Side-chain replacements in a minibinder against a halobacterial Rieske domain protein

A tryptophan in a surface loop is the most distinctive residue of the site examined here, on a Rieske domain-containing protein from Halobacteria. A histidine and many acidic side chains lie around it. The binder has 66 residues and meets the site with two helices. Nothing was measured: all structures and outcomes are computed predictions.

Target sequence: MSTENRSNTGEAKHILCDDHDLWADEIRFFDVGGDKIMVWRDKEADLHAYTAMCPHQNRDLEETGERESFCGVHDDDKVMTCAAHSWEFDLETGEGLNPSGPELEEYEIGIEDEQIYVVMEDDGE

Starting binder sequence: PNLSKKERKKLYYELSAEGMKVKREGERIVRMMKKRGFSEEVTKRFDDEFMEFIERERELLKEILL

Folding the sequences together gives this model.
Amino acid sequence: MSTENRSNTGEAKHILCDDHDLWADEIRFFDVGGDKIMVWRDKEADLHAYTAMCPHQNRDLEETGERESFCGVHDDDKVMTCAAHSWEFDLETGEGLNPSGPELEEYEIGIEDEQIYVVMEDDGE
Amino acid sequence: PNLSKKERKKLYYELSAEGMKVKREGERIVRMMKKRGFSEEVTKRFDDEFMEFIERERELLKEILL
């Protein structure tokens, strides 16, 4: 039987907000134990969670992020661009689009008891 | 009028997606005001009042879930 014991896995569910506090196609940022998380509910109401920190120089996407493809090639509805150096990421997958290769770390996210949670490693991993 | 809980949630997110179109348009207007050189005071007041409007609409939209 798989175990849900936090002490054994090093991961735990962290409550972010009520399910209905996040609209479809809305991005919101959360601080979870010192790590900043970017959460997007897509237009199908599915949830996606990534680091809020651009892998280039660790810029905070809450400050530098824009929902626009600066190169003009990618769908603005599905892109997050870090305006510091114009790195673009796919909101559906976290994958780098320009440049390709670098990606946003992705986290497990779900809904339990009408609350959105993210699964993240505890410090004692 | 007696939509199921699941049907109400689906309707809520359909309408919230439309609300997000409005929110993103307001954000675009704020960016345009900054680019066009509107005063920081006027731009901030517009942004604040617009976000208060969005939050009021969010609260009203939640009545669908009741």

Each variant is made from the best design so far and compared with it. Replacements are always in the binder, and target residues are identified as such.

1. R58Y and L61I alter helix 2, where both original residues lie against target W23. R58 also forms a salt bridge with target E26, near target R28. The predicted effect is that binding gets much weaker. No reliable binding mode emerges. Tyrosine cannot keep the salt bridge and β-branched isoleucine may fit differently, but their effects cannot be separated.

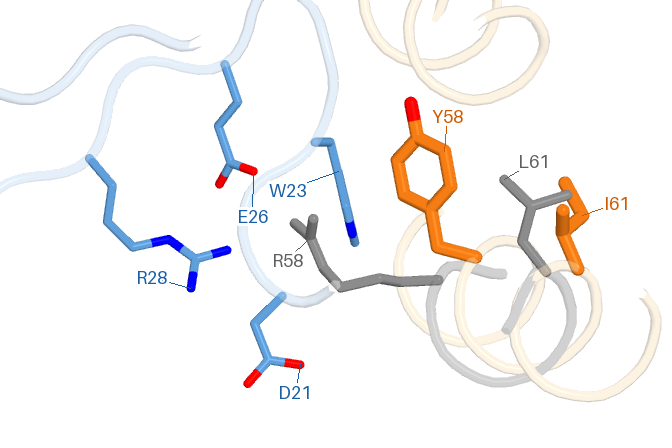
R58Y and L61I near target D21, W23, E26 and R28, with old side chains in gray, new ones in orange and target residues in blue. Only one of the repeated predictions is pictured each time, with dashes for its possible hydrogen bonds; the text follows the consensus of the predictions, so the two can differ.

2. G19A adds a methyl group in helix 1, where glycine only grazes target W23. Predicted binding goes up, and the replacement is kept. A19 rests on the tryptophan, and binder R31 gains a salt bridge with target E66. Alanine probably fills a small gap and steadies the helix.

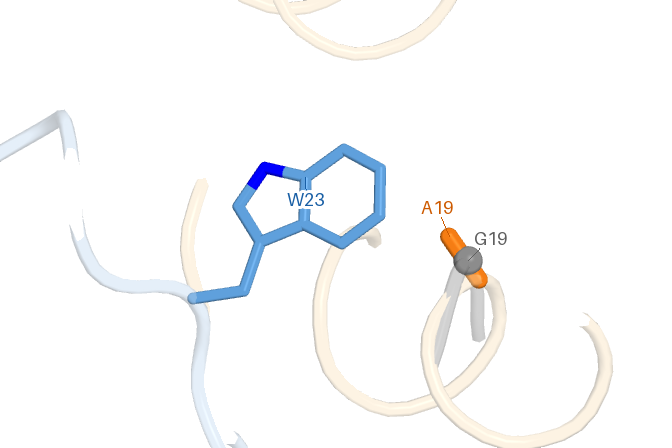
G19A beside target W23.

3. K23R, R31L and L61R replace residues that contact target E26, E66 and W23, respectively, the first two through salt bridges. Together they hurt modelled binding severely. R23 keeps its salt bridge and reaches target W23, but approaches the like-charged target R28. L31 loses contact, R61 scarcely reaches the tryptophan, and binder Y12 and S16 no longer pack against it. Disturbed packing around this ring is a plausible cause.

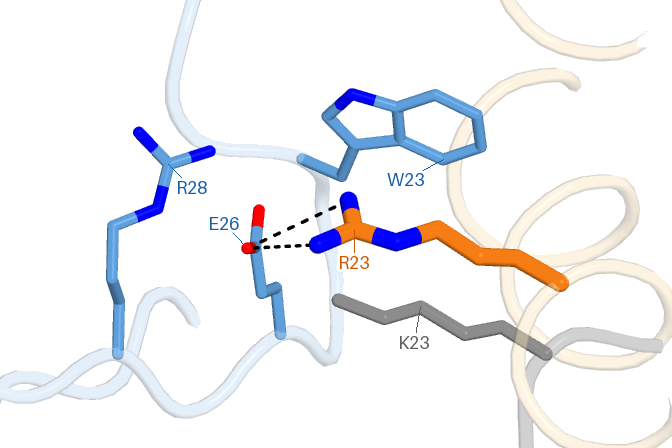
K23R with target W23, E26 and R28.

4. E25A removes a helix 1 charge that has no stable contact with the target. The variant is predicted to be on par with the best design so far and is not adopted. A25 makes no contact either, although packing on target H20 passes from binder L65 to L66.

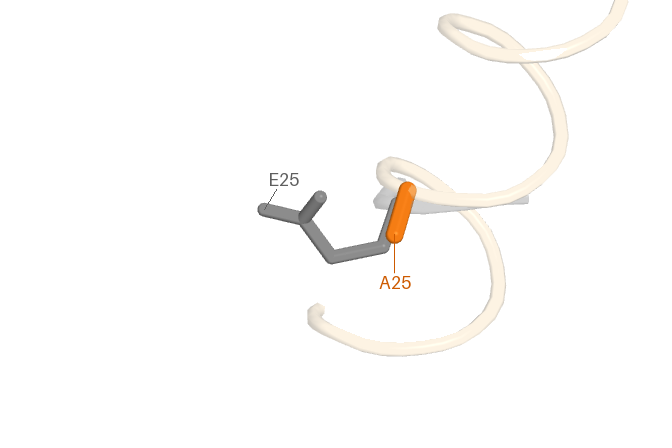
E25A, with no target residue close enough to be drawn.

5. K23F and R58Y replace the binder's salt-bridge partners for target E26. R58 also touches target W23 and hydrogen-bonds to the backbone of target D21. Carrying both, the binder is predicted to bind far worse. It has no dependable pose, as in the earlier variant containing R58Y. Aromatic rings probably cannot substitute for positive charge beside this glutamate.

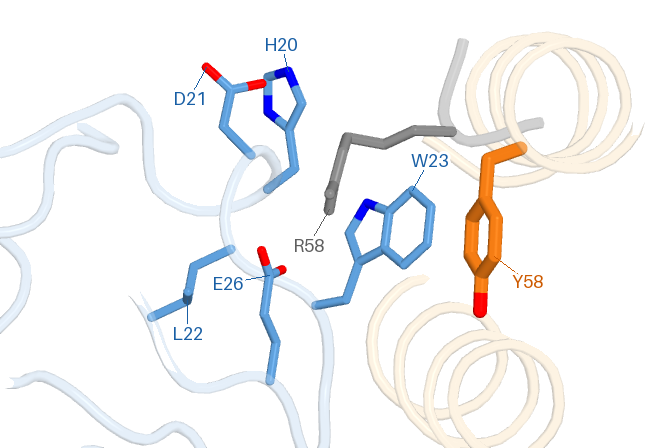
R58Y with target H20, D21, L22, W23 and E26.

6. Y13H, A19S and L65N are combined. Y13 hydrogen-bonds to target D19 and R41 and packs on target A24, R41 and A45; A19 and L65 touch target W23 and H20, respectively. Binding is expected to become much weaker. H13 retains some packing without the hydrogen bonds, S19 stays on the tryptophan, and N65 disengages. Binder Y12 loses target W23, and R31 its salt bridge. The more polar side chains may suit these ring surfaces poorly.

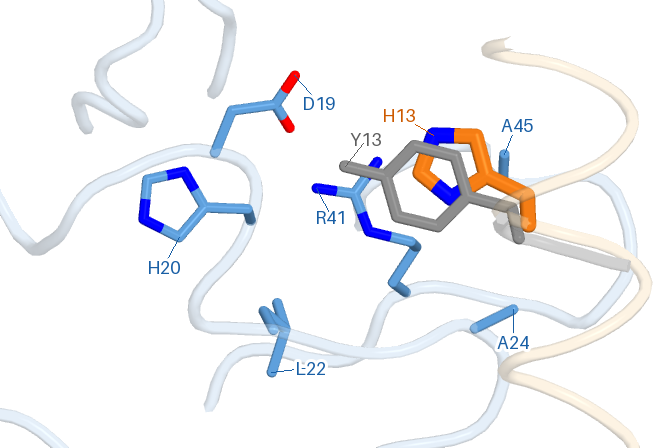
Y13H with target D19, H20, A24, R41 and A45.

7. K9R, Y13L and E63L affect a salt bridge to target D19, the tyrosine bonded to target D19 and R41, and a helix 2 position without stable contacts. Computed binding rises, and all three are carried forward. R9 keeps the salt bridge despite lying near target R41, L13 packs only on that arginine, and L63 remains off the interface. The tyrosine's hydrogen bonds appear dispensable, but the contacts do not explain the gain.

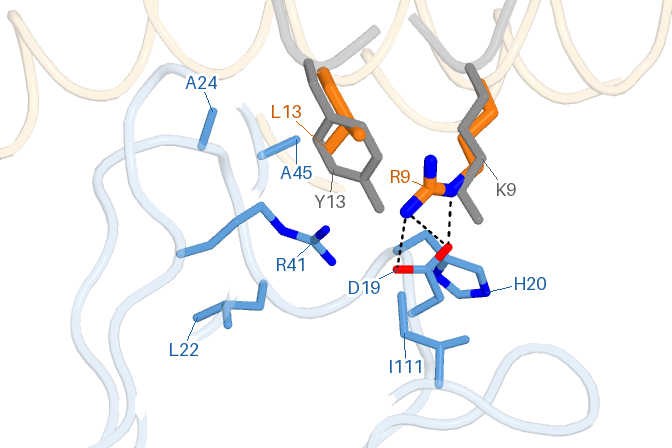
Y13L and K9R with target D19, H20, R41, A45 and I111.

8. I54V shortens a helix 2 side chain that leans on target W23. This neither helps nor hurts predicted binding, so I54 stays. Valine still reaches the ring, suggesting that the extra carbon contributes little.

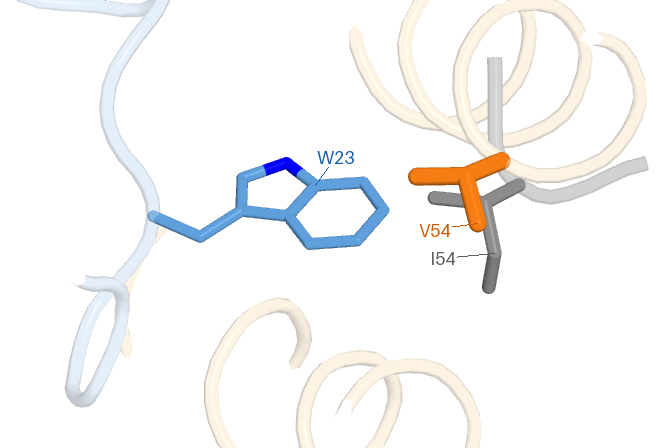
I54V beside target W23.

9. M20Y, R24K and R31K alter helix 1. M20 spans target W23, D25 and E26. R24 pairs with target D25 and D77, packs on target R67 and hydrogen-bonds to the backbone of target D76, while R31 pairs with target E66. The predicted result is a far poorer binder. Y20 keeps methionine's partners, but K24 only brushes target D25 and K31 disengages. Binder Y12 loses target W23, and binder K5 its salt bridge to target E114. Lysine may lack the reach and hydrogen-bonding capacity needed here, though tyrosine's bulk could also contribute.

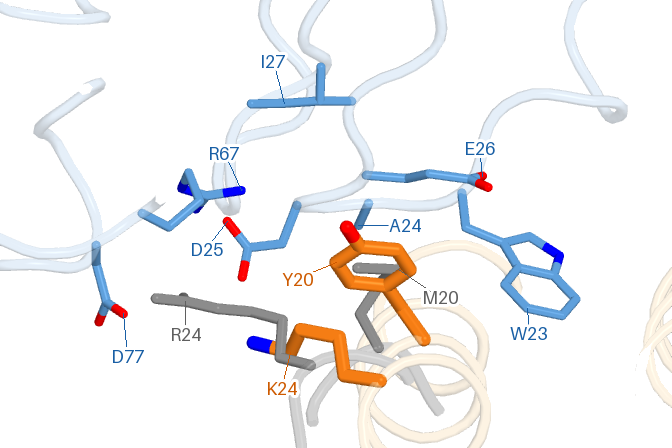
M20Y and R24K with target W23, D25, E26, R67 and D77.

10. I54R puts a charged residue in place of the isoleucine on target W23. The variant is expected to bind like the best design so far, which is retained. R54 hardly meets the ring, binder R31 switches from target E66 to E68, and binder E55 nears the like-charged target E26. Packing at position 54 again appears to matter little.

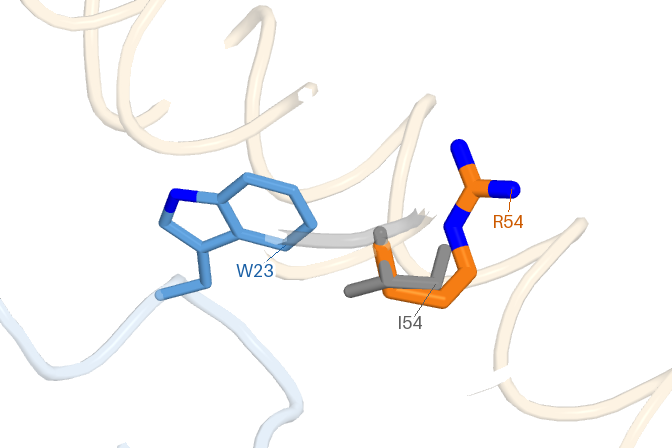
I54R beside target W23.

11. E14K and E25A replace helix 1 glutamates, neither in stable contact with the target. The predicted effect is stronger binding, and both are kept. The new residues also stay off the interface, while binder R31 moves from target E66 to E68 and binder E59 nears target D21. A more positive binder may suit this acidic site. E25A alone was neutral in an earlier background, which points toward E14K without isolating it.

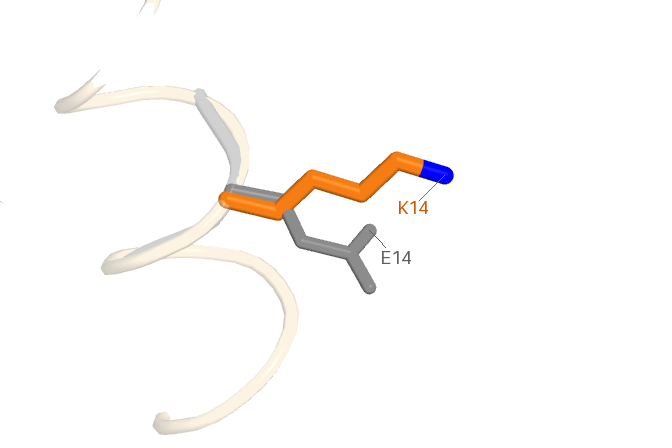
E14K, with no target residue close enough to be drawn.

12. L13I, A19R and M20V change the residues lying on target R41, on target W23, and across target W23, D25 and E26, respectively. Modelled binding goes down, and the variant is discarded. All three keep their partners, but binder R24 loses its hydrogen bond to target D76. The β-branched residues may favor the helix less, or arginine may crowd the tryptophan.

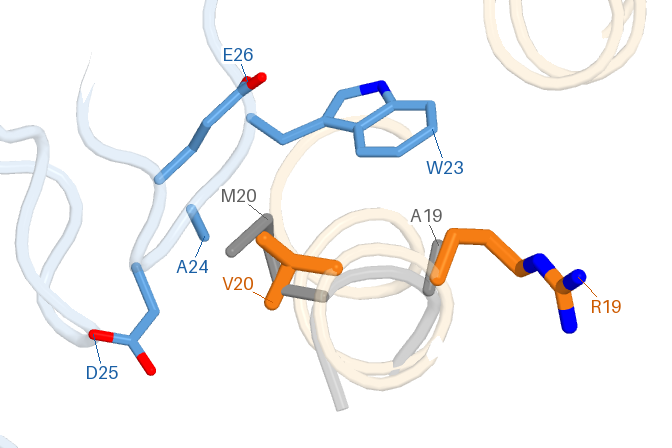
M20V and A19R with target W23, A24, D25 and E26.

13. R9K restores lysine at the salt bridge to target D19, and E18P replaces a helix 1 residue without stable contacts. The pair hurts predicted binding. K9 keeps the salt bridge and P18 makes no contact. Binder L13 reaches target W23, and the backbone hydrogen bond of binder R24 shifts from target D76 to R67. Proline distorting the helix is a plausible cause, though it is not tested alone.

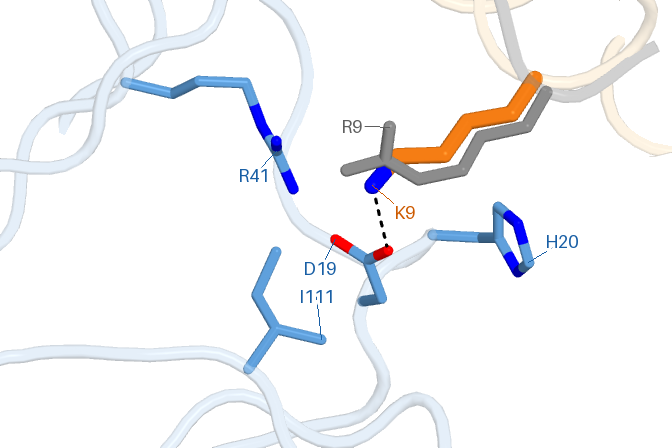
R9K with target D19, H20, R41 and I111.

14. S16D replaces a small helix 1 residue that sits against target W23 and hydrogen-bonds to the backbone of target A24. It is expected to give a much poorer binder. The complex can no longer be modelled with confidence. A larger, negative side chain is probably costly to bury between a ring and the backbone of an acidic loop.

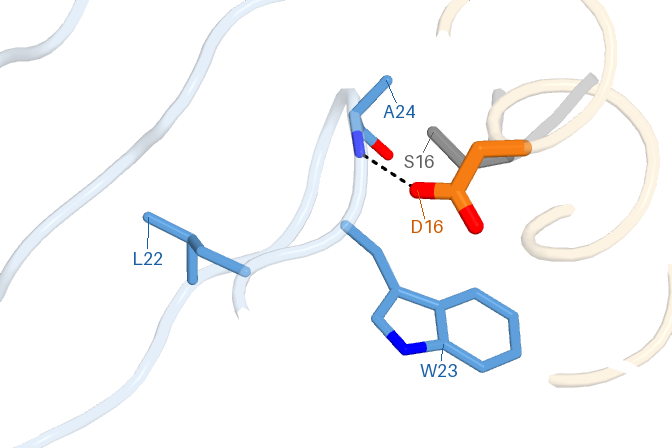
S16D with target L22, W23 and A24.

15. R31Q and L61E replace the arginine that packs on target E66 and pairs with target E68, and the leucine on target W23. Carrying these, the binder is computed to bind far worse. Q31 keeps the packing without the salt bridge, and E61 makes only glancing contact with the tryptophan. Both the lost packing and the more negative charge could contribute.

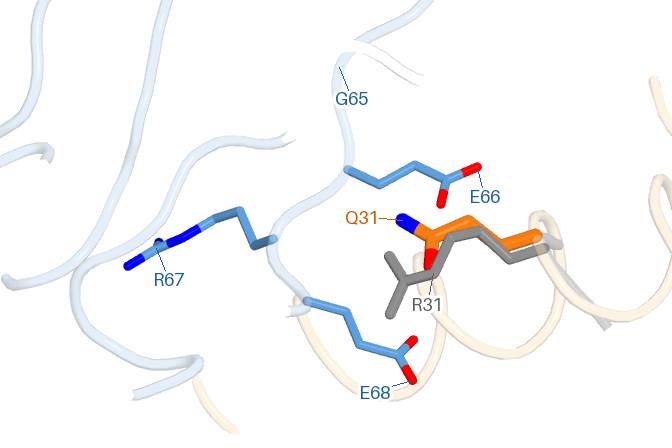
R31Q with target G65, E66, R67 and E68.

16. L13F enlarges the side chain resting on target R41. Binding is expected to get neither stronger nor weaker, so leucine stays. F13 covers target D19, H20, R41 and A45, but this broader contact brings no evident benefit.

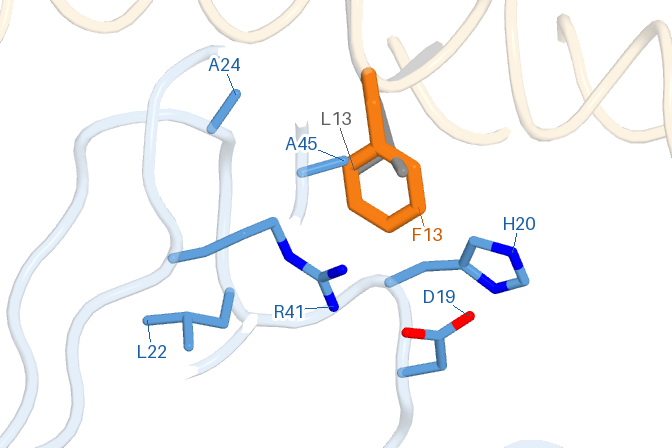
L13F with target D19, H20, R41 and A45.

17. A17K lengthens a helix 1 residue that just reaches target A24. Predicted binding stays put, and alanine is retained. K17 packs on target A24 and K43 without forming a salt bridge. The neighboring lysine may offset any benefit from added positive charge.

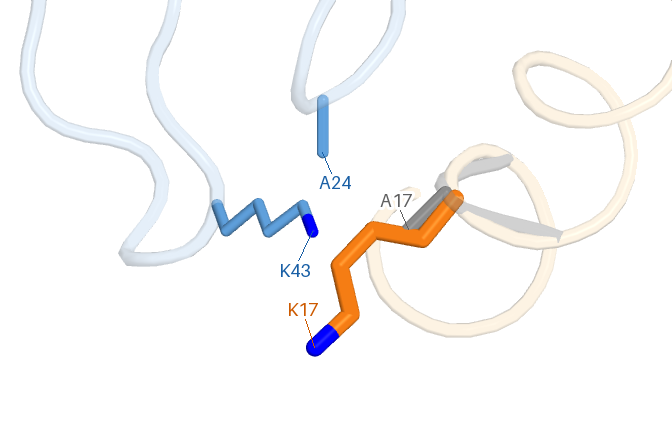
A17K with target A24 and K43.

18. Y12T replaces a helix 1 tyrosine that packs on target H20 and W23, hydrogen-bonding to the former's backbone and to the tryptophan. This hurts modelled binding and is not kept. T12 has no lasting contact, probably because it is too short to reach either ring.

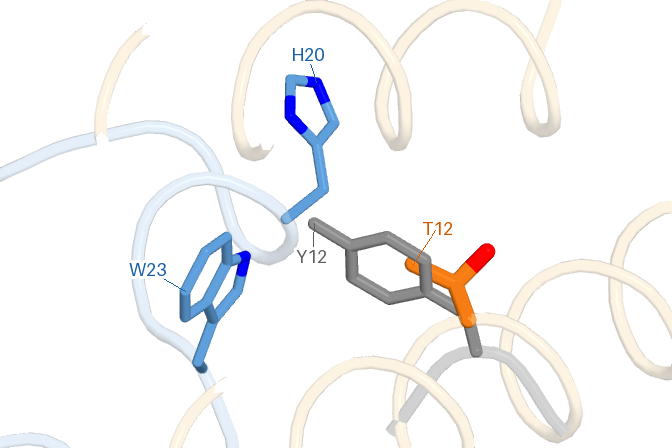
Y12T with target H20 and W23.

The best design overall is variant 11, which carries K9R, Y13L, E14K, G19A, E25A and E63L. Its interface is confidently modelled, and it is predicted to bind far better than the starting design.

Final binder sequence: PNLSKKERRKLYLKLSAEAMKVKRAGERIVRMMKKRGFSEEVTKRFDDEFMEFIERERELLKLILL

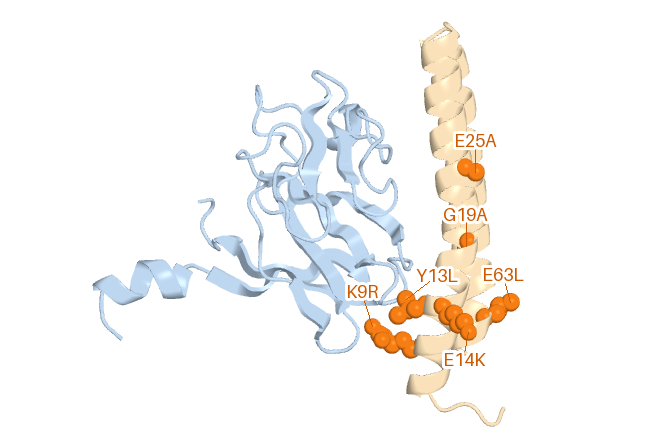
The final complex, with the target in pale blue, the binder in pale orange and side chains that differ from the start as orange spheres.

The predictions favor a binder that closely surrounds target W23. Single replacements support a large aromatic residue at binder position 12, a small uncharged one at 16, and alanine over glycine at 19. Binder M20 and L61 add nonpolar packing, and L65 covers target H20, although these were changed only in combinations. Position 54 tolerates valine or arginine, position 17 accepts lysine, and leucine and phenylalanine serve equally at 13.

Around this core, the predictions favor positive side chains facing the target's acids: binder K23 and R58 for target E26, R24 for target D25 and D77, and R31 for target E66 or E68. Binder K5, R9 and K62 pair with target E114, D19 and D21, respectively. Removing binder glutamates away from the interface may also help. The models argue most directly against aspartate at 16 and threonine at 12. On evidence from combined replacements, they also disfavor charge at 61, proline within helix 1, and giving up the arginines at 24, 31 and 58.